Researcher: The target is a bacterial GIY-YIG domain-containing protein: MGKTYFVYILASRKYGALYIGVTNDLVGRVYTHREELVRGQTSRYHIHSLVYFEVFEDIDEAILREKRLKKWRRAWKIELIEQGNPEWTDLYPELAAHW

The starting nanobody, numbered sequentially along its chain, is: EVQLVESGGGVVQPGGSLRLSCAASGFTIRLYEMYWYRQAAGIERELIASIGRDGDITYVKSVKGRFTISRDNSENTMYLQMNSLRAEDTGLYYCAKQRLVTTIKELLSGVPYHYWGQGTLVTVSS

Structure prediction before any mutation:
């Protein structure tokens, strides 16, 4: 079984501040953001809700996607979230229960 | 139904050129990141070029300066112009669209993470 990578978007609230990251451990990385275990933008602005993720098998593709998403217009990021999660429901509890 | 059909492969001598096409259906190519991958015998597929929704283009070092990715949104087709071909460029070339796995249900279901074409063979013979 190959390795799995994630590009994810955190939000402070519906239509709030957004943070984009990439990781090979989505549950663990989002846990550190939720507990504010790492100083930075997400802890400063309480950006903790997992509202979107994408899955990759190729690390180079994942890193490239993250870089591109970070440069996207806010409207495009919102469109991406709302395609599958129009209410911006926090996906972390269900994800953590299965991982 | 998402479909990708590659064409334009063939046999060329070192230093030659080929133009690959990827005809897409079932989605609008302009709105998504698109990729070219290649696979030499016995090796995993490698990403070689991509074009993003915003038009951002990226190449791996081994093809940069020799290959050019482009798309024609009116034809819903992506292209890869390959110049100065080398023997190590031999392989099966695929275009790919990311299958967005964005829900826990999809993630748990084990669906593939890409839509792939069937590939087009490029042979650079010395």
């Amino acid at each position: 079984m190959g390795k799995t990578y994630f590009v994810y978007i955190l939000a402070s609230r519906k239509y709030g501040a957004l943070y984009i990251g990439v990781t090979n451990d989505l549950v663990g990385r989002v846990y550190t953001h939720r507990e504010e275990l790492v100083r930075g933008q997400t802890s400063r602005y309480h950006i903790h809700s997992l509202v979107y993720f994408e899955v990759f098998e190729d690390i180079d593709e994942a890193i490239l996607r993250e870089k591109r998403l970070k440069k996207w217009r806010r409207a495009w990021k919102i469109e991406l979230i709302e395609q599958g999660n129009p209410e911006w429901t926090d996906l972390y509890p269900e994800l953590a229960a299965h991982w | 139904e998402v479909q990708l059909v590659e064409s334009g492969g063939g046999v060329v001598q070192p230093g030659g050129s080929l133009r690959l096409s990827c005809a897409a259906s079932g989605f609008t190519i302009r709105l998504y990141e698109m990729y070219w991958y290649r696979q030499a015998a016995g090796i995993e597929r490698e990403l070689i070029a991509s074009i993003g929704r915003d038009g951002d283009i990226t190449y791996v070092k081994s093809v940069k300066g020799r290959f050019t990715i482009s798309r024609d949104n009116s034809e819903n087709t992506m292209y890869l112009q390959m110049n100065s071909l080398r023997a190590e460029d031999t392989g099966l070339y695929y275009c790919a669209k990311q299958r967005l796995v964005t829900t826990i249900k999809e993630l748990l279901s084990g669906v593939p993470y890409h839509y792939w074409g069937q590939g087009t063979l490029v042979t650079v013979s010395s």

Modeller: All the structures and outcomes here are computed predictions, with no experimental test behind them.

Researcher: The first trial is Arg53Lys + Asp56Trp, in the binder's CDR2. What happens?

Modeller: The pair is predicted to weaken binding. Arg53 lies against target Trp72 and Trp76 and forms a salt bridge with target Glu79, whereas lysine, despite its matching charge, finds no steady partner. Trp56 keeps the backbone hydrogen bond to target Arg68 and reaches target Lys71, but gives up the aspartate's salt bridge to Arg68. The starting design remains the baseline.

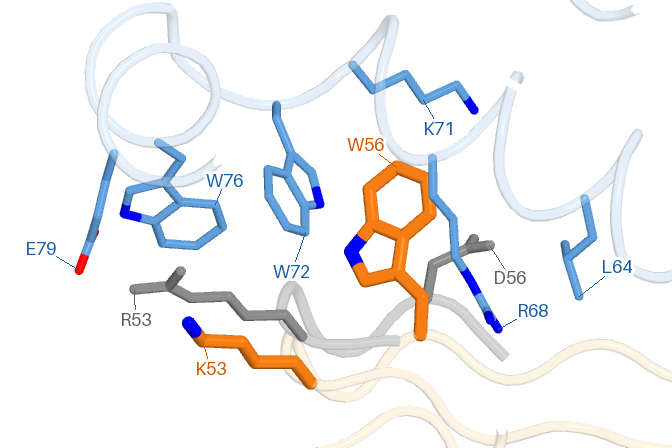
Arg53Lys + Asp56Trp near target Arg68, Lys71, Trp72, Trp76 and Glu79, with old side chains gray, new ones orange and target residues blue. Dashes in these pictures mark polar contacts in a single prediction; some don't hold up in repeat predictions, and the text doesn't count them.

Researcher: What about Glu33Asp + Thr102Asn, in CDR1 and CDR3?

Modeller: This is expected to help, and it becomes the baseline. The shorter Asp33 keeps the salt bridges to target Arg65 and Arg68, and Asn102 rests against target Tyr52 as threonine does. Binder Val101 gains a backbone hydrogen bond with target strand residue Val55, while binder Leu108 loses touch with target Trp99. Either mutation could be responsible.

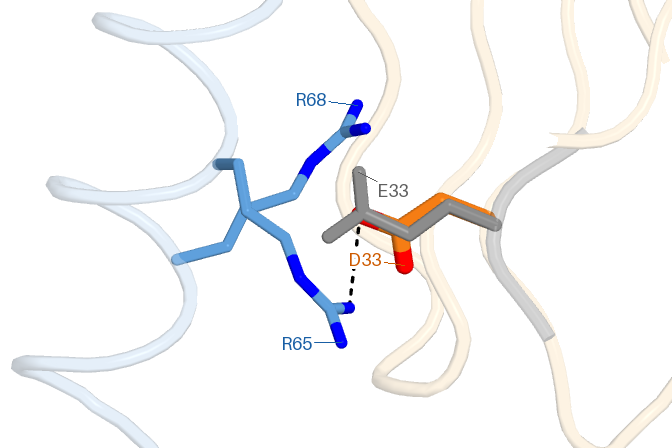
Glu33Asp beside target Arg65 and Arg68.

Researcher: And Gly52Tyr + Asp54Ser, in CDR2?

Modeller: Predicted binding is far weaker, and the variant cannot be placed reliably on the target. In the baseline, Gly52 just grazes target Arg68 and Asp54 leans on target Trp76. There may be no room for a ring at position 52, though that is an inference.

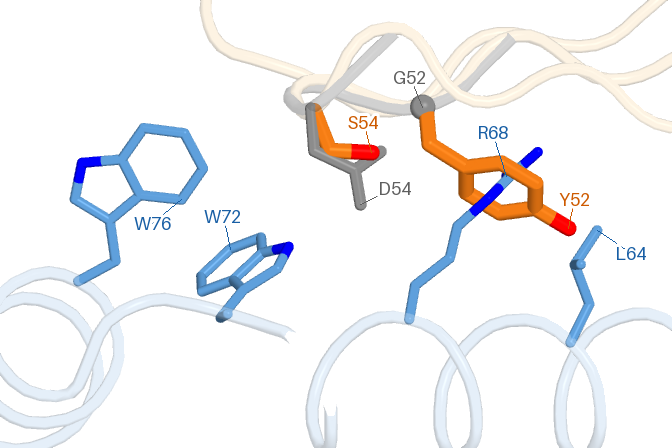
Gly52Tyr + Asp54Ser laid onto the baseline's pose, near target Leu64, Arg68, Trp72 and Trp76.

Researcher: How does Asp33Glu + Asp54Pro + Thr58Met + Asn102Met fare, spanning all three CDRs?

Modeller: It is expected to hurt badly. Glu33 keeps the salt bridges and Met58 still meets target Leu64, but Pro54 leaves target Trp76 and Met102 leaves target Tyr52. Binder Asp56 also loses its salt bridge, and binder Gln98 and Val101 lose hydrogen bonds to target Glu54 and Val55. No single mutation can be blamed.

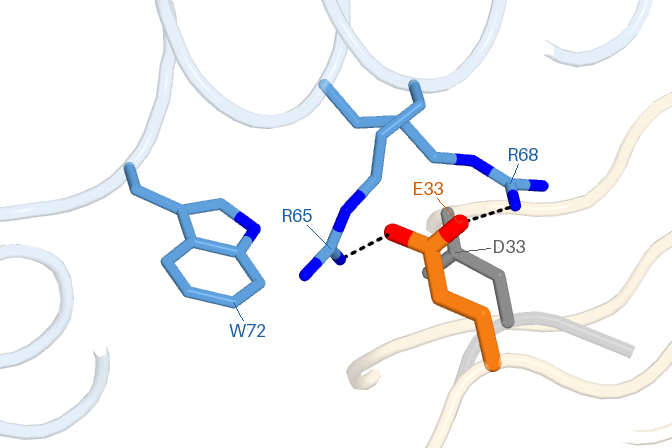
Asp33Glu with target Arg65, Arg68 and Trp72.

Researcher: What does Gln98Pro + Tyr113Pro do in CDR3?

Modeller: Predicted binding is about the same, so the baseline stays. Pro98 gives up glutamine's hydrogen bond to target Glu54 and its contact with target Phe56. Tyr113 spans target Val55, Phe56 and Glu57, while proline reaches only Glu57. The contacts don't explain why these losses are tolerated.

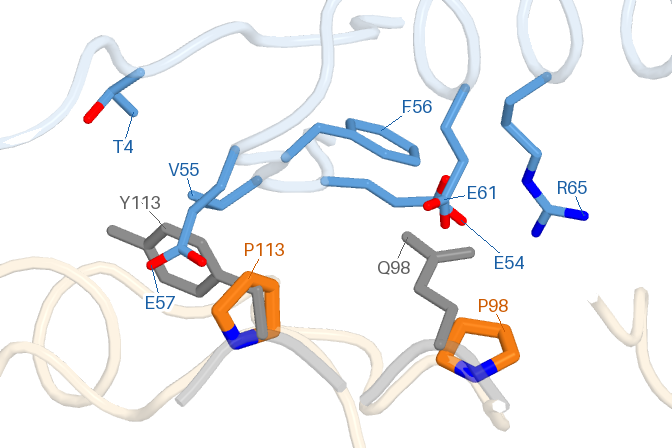
Gln98Pro + Tyr113Pro near target Glu54, Val55, Phe56 and Glu57.

Researcher: Next is Arg53Gly + Asp54Tyr + Asp56Asn + Tyr113Trp.

Modeller: That set is predicted to weaken binding greatly. Tyr54 takes over contact with target Trp72 and Trp76 and hydrogen-bonds to target Glu79, which also pairs with binder Arg30. But the salt bridges from binder positions 53 and 56 disappear, and Trp113 misses target Phe56. The new contacts apparently cannot make up for the old.

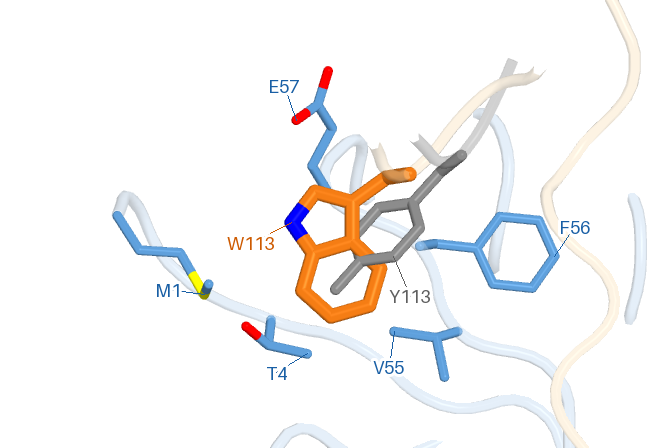
Tyr113Trp beside target Val55, Phe56 and Glu57.

Researcher: What about Gly52Arg + Ile104Thr, in CDR2 and CDR3?

Modeller: A large loss of binding is predicted. Arg52 forms a salt bridge with target Glu61 but brings positive charge close to target Arg68. The binder shifts, breaking the links from its Asp33, Tyr37 and Ser50 to target Arg65, Glu61 and Arg68, respectively. Thr104 stays against target Phe53 and Leu95 and hydrogen-bonds to target Glu94, so crowding and repulsion at position 52 seem the likelier cause.

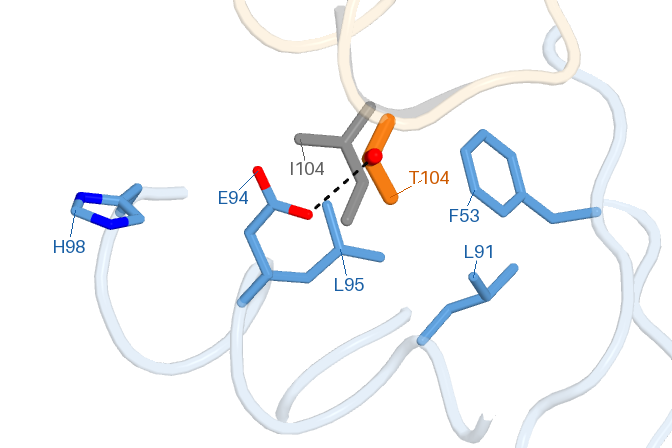
Ile104Thr among target Phe53, Leu91, Glu94 and Leu95.

Researcher: And Arg53Gly + Leu107Tyr, in the same loops?

Modeller: This is expected to hurt. Gly53 only skims target Trp72 and Trp76 and cannot pair with target Glu79, although binder Arg30 picks up that salt bridge. Tyr107 keeps leucine's contacts with target Phe6, Phe53 and Val55 but trades target Trp99 for Leu95. Binder Val101 also loses its backbone hydrogen bond.

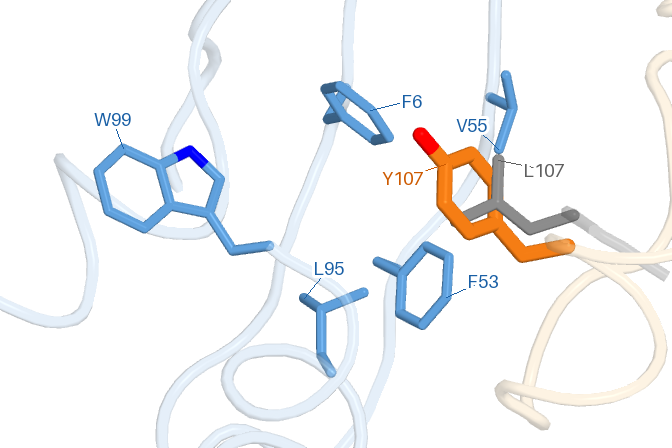
Leu107Tyr among target Phe6, Phe53, Val55, Leu95 and Trp99.

Researcher: How does Asp33Tyr + Val101Ile compare?

Modeller: Binding is predicted to be much weaker. Tyr33 lies against target Arg68 but has no charge to pair with it or with target Arg65, and binder Arg53 loses target Trp72 and Glu79. Ile101 holds target Val55 just as valine does, which suggests the change at position 33 matters more.

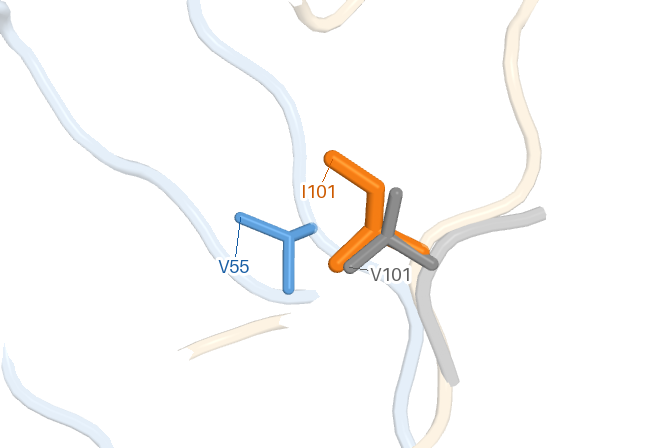
Val101Ile beside target Val55.

Researcher: What comes of Ile51Val + Leu100Asp, in CDR2 and CDR3?

Modeller: It is expected to hurt considerably. Position 51 hardly reaches target Arg68 with either residue. Leu100 rests on target Glu54, and aspartate largely loses that contact, perhaps because the acids repel. Further along CDR3, Val101 loses its backbone hydrogen bond, Ile104 leaves target Phe53 and Leu107 leaves target Val55.

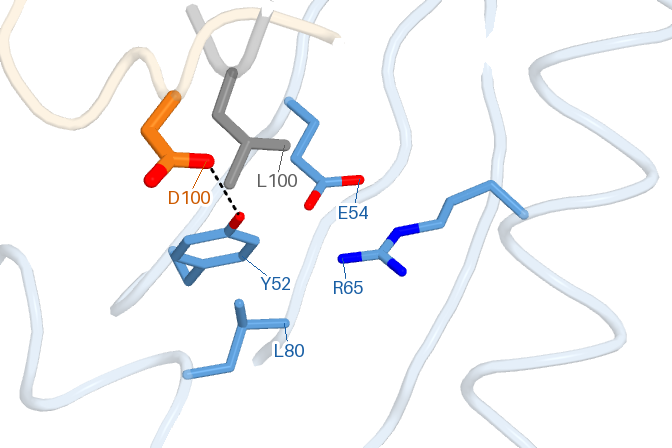
Leu100Asp near target Tyr52, Glu54, Arg65 and Leu80.

Researcher: And the CDR3 neighbours, Thr103Leu + Ile104Val?

Modeller: They leave predicted binding essentially unchanged and are not carried forward. Position 103 stays at the fringe, near target Phe53. The smaller Val104 keeps isoleucine's contacts with target Phe53, Glu94 and Leu95. Binder Val101 loses its backbone hydrogen bond here without evident cost.

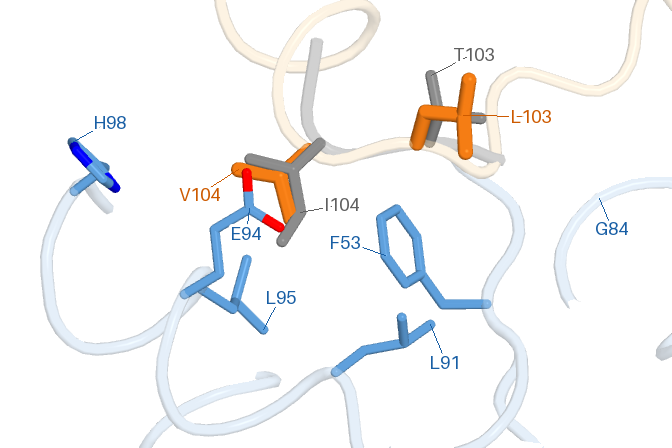
Thr103Leu + Ile104Val near target Phe53, Gly84, Glu94 and Leu95.

Researcher: What about Asp33Trp + Val101Ile + Asn102Met + Ile104Phe?

Modeller: Together they are predicted to weaken binding severely, with no dependable bound arrangement to inspect. Trp33 removes the charge that pairs with target Arg65 and Arg68, and Phe104 may be too bulky beside target Phe53 and Leu95. Both explanations are conjecture.

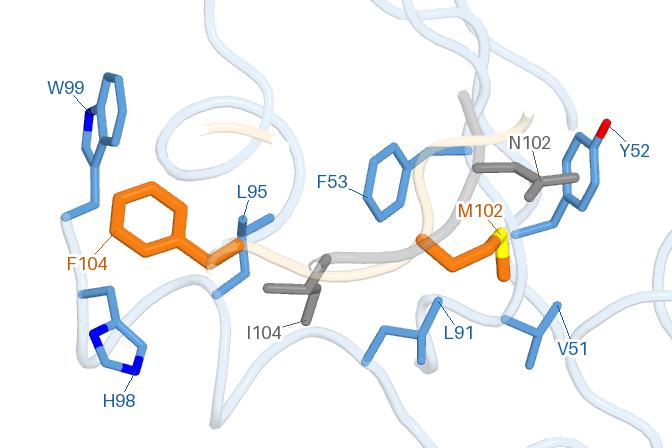
Asn102Met + Ile104Phe with target Tyr52, Phe53, Leu91 and Leu95.

Researcher: The next trial is Arg30Ser + Thr58Asp + Ile104Val + Tyr113Pro, across all three CDRs.

Modeller: It is predicted to strengthen binding and becomes the baseline. Position 30 has no steady target contact either way, Asp58 still meets target Leu64, and Val104 keeps isoleucine's partners. Pro113 holds target Phe56 and Glu57 but loses Val55. Elsewhere, binder framework Leu47 gains contact with target Glu61, and binder Leu108 regains target Trp99. Those may contribute, since the mutated sites show no obvious gain.

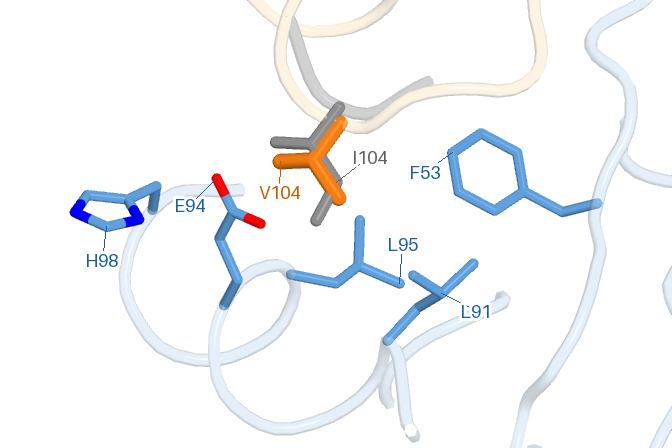
Ile104Val among target Phe53, Glu94 and Leu95.

Researcher: How does Gly52Lys + Leu108Met do?

Modeller: It is expected to hurt greatly, and no trustworthy complex emerges. Lysine would bring bulk and positive charge near target Arg68, while methionine replaces a leucine seated against target His98 and Trp99. Their effects cannot be separated.

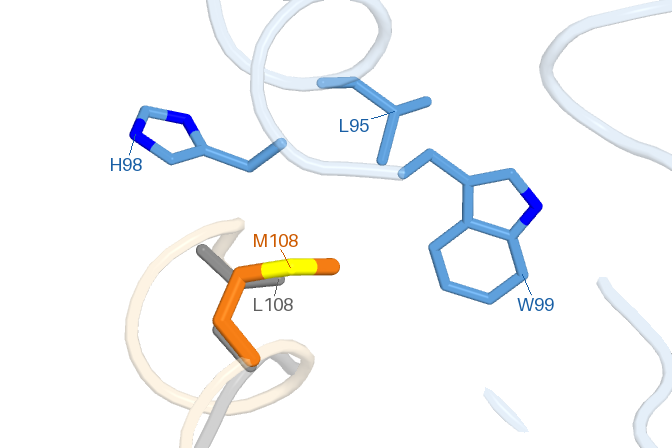
Leu108Met near target Leu95, His98 and Trp99.

Researcher: And Arg53Tyr + Asp56Tyr + Asn102Leu + Leu107Ser?

Modeller: Predicted binding falls sharply, and the binder's placement is too uncertain to read. The tyrosines remove the charges that pair with target Glu79 and Arg68, and Leu102 alters the contact site for target Tyr52. Small, polar serine probably suits the hydrophobic patch of target Phe6, Phe53 and Trp99 poorly.

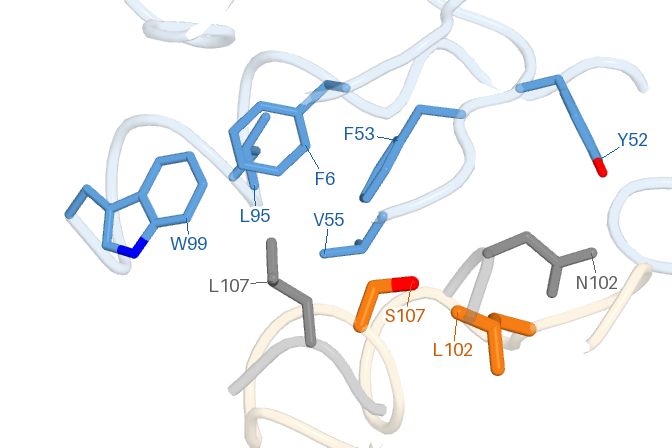
Asn102Leu + Leu107Ser with target Phe6, Tyr52, Phe53 and Trp99.

Researcher: What happens with Glu106Leu + Pro113Tyr, in CDR3?

Modeller: Stronger binding is predicted, making this the baseline. The restored Tyr113 reaches target Val55 as well as Phe56 and Glu57, although binder Val101 loses its backbone hydrogen bond. Position 106 has no steady target contact before or after. The broader ring may help, but so might removing an acid, and this trial cannot distinguish them.

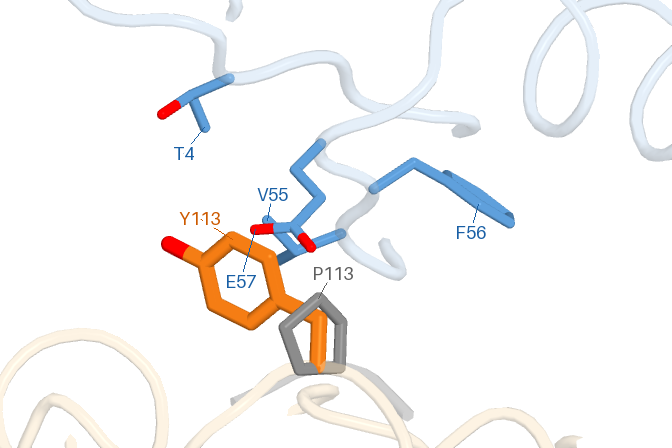
Pro113Tyr beside target Val55, Phe56 and Glu57.

Researcher: What about Gly52Gln + Tyr113Val?

Modeller: This pair is expected to hurt a great deal. Gln52 hydrogen-bonds to target Arg68, but binder Ser50 loses its own bond to that residue. Target Arg65 loses its salt bridge with binder Asp33 and ends up near the like charge of binder Arg53. Val113 also misses target Phe56. Even a neutral side chain at position 52 seems to disturb the polar network.

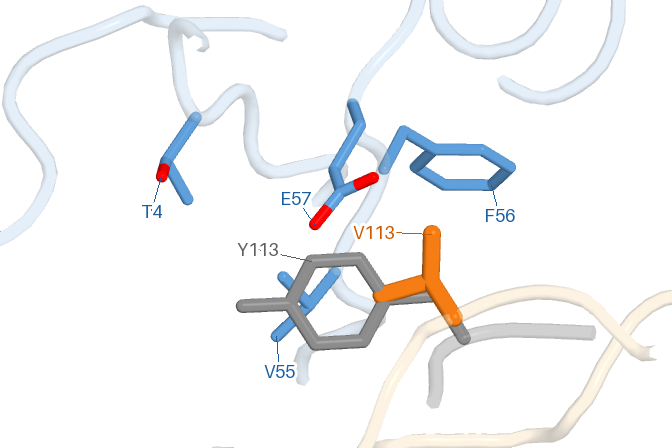
Tyr113Val beside target Val55, Phe56 and Glu57.

Researcher: And Ile57Thr + Val111Pro, in CDR2 and CDR3?

Modeller: No real change in binding is predicted, and the baseline stands. Both sites are peripheral: position 57 brushes target Arg68 either way, and Pro111 comes just within reach of target Glu57. Binder Asp56 sits less snugly on target Arg68 and binder Tyr113 loses target Phe56, apparently at little cost.

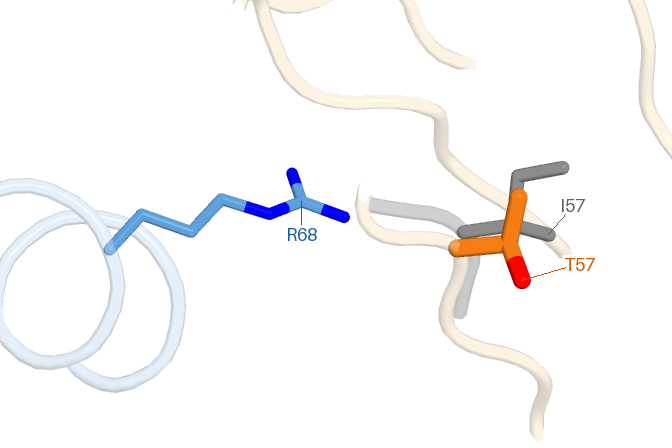
Ile57Thr near target Arg68.

Researcher: How does Asp54Tyr + Leu100Trp turn out?

Modeller: It is predicted to weaken binding substantially. Tyr54 covers target Trp72 as well as Trp76, while binder Arg53 loses both rings and its salt bridge to target Glu79, as though displaced. Trp100 leaves target Glu54 for target Leu80 and Gln83. A new salt bridge from binder Asp58 to target Arg68 evidently doesn't compensate.

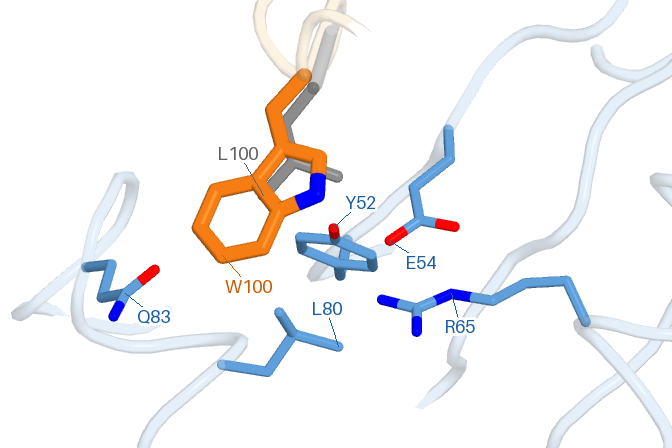
Leu100Trp near target Glu54, Leu80 and Gln83.

Researcher: Which design is best overall?

Modeller: The one carrying Arg30Ser + Glu33Asp + Thr58Asp + Thr102Asn + Ile104Val + Glu106Leu, which is predicted to bind far better than the start: EVQLVESGGGVVQPGGSLRLSCAASGFTISLYDMYWYRQAAGIERELIASIGRDGDIDYVKSVKGRFTISRDNSENTMYLQMNSLRAEDTGLYYCAKQRLVNTVKLLLSGVPYHYWGQGTLVTVSS

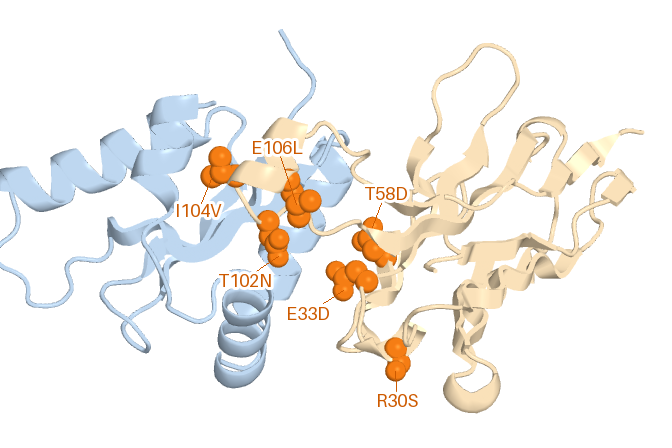
The whole final complex, with the target pale blue, the binder pale orange and side chains that differ from the start as orange spheres.

Researcher: So what does this target want from a binder?

Modeller: Along the target's helical face, the predictions favor matched charges. Binder Asp33 pairs with target Arg65 and Arg68, and binder Asp56 with target Arg68 and Lys71. Binder Arg53 pairs with target Glu79 while lying against target Trp72 and Trp76. Hydrogen bonds complete the network, from binder Ser50 to target Arg68 and from binder Tyr37 and His114 to target Glu61.

In CDR3 they favor mostly hydrophobic side chains. Leu100, Val101 and Tyr113 follow the target from Glu54 to Glu57, with polar Asn102 beside target Tyr52. Medium-sized aliphatic residues at binder positions 104, 107 and 108 cover the patch around target Phe6, Phe53, Leu95 and Trp99, with valine or isoleucine suiting 104.

The predictions also favor keeping glycine at binder position 52, since every variant replacing it fares far worse. They argue against aromatics at 33, 54 or 56, an acid or tryptophan at 100, and losing Arg53. Because every trial combines mutations, these preferences are inferred from patterns across variants.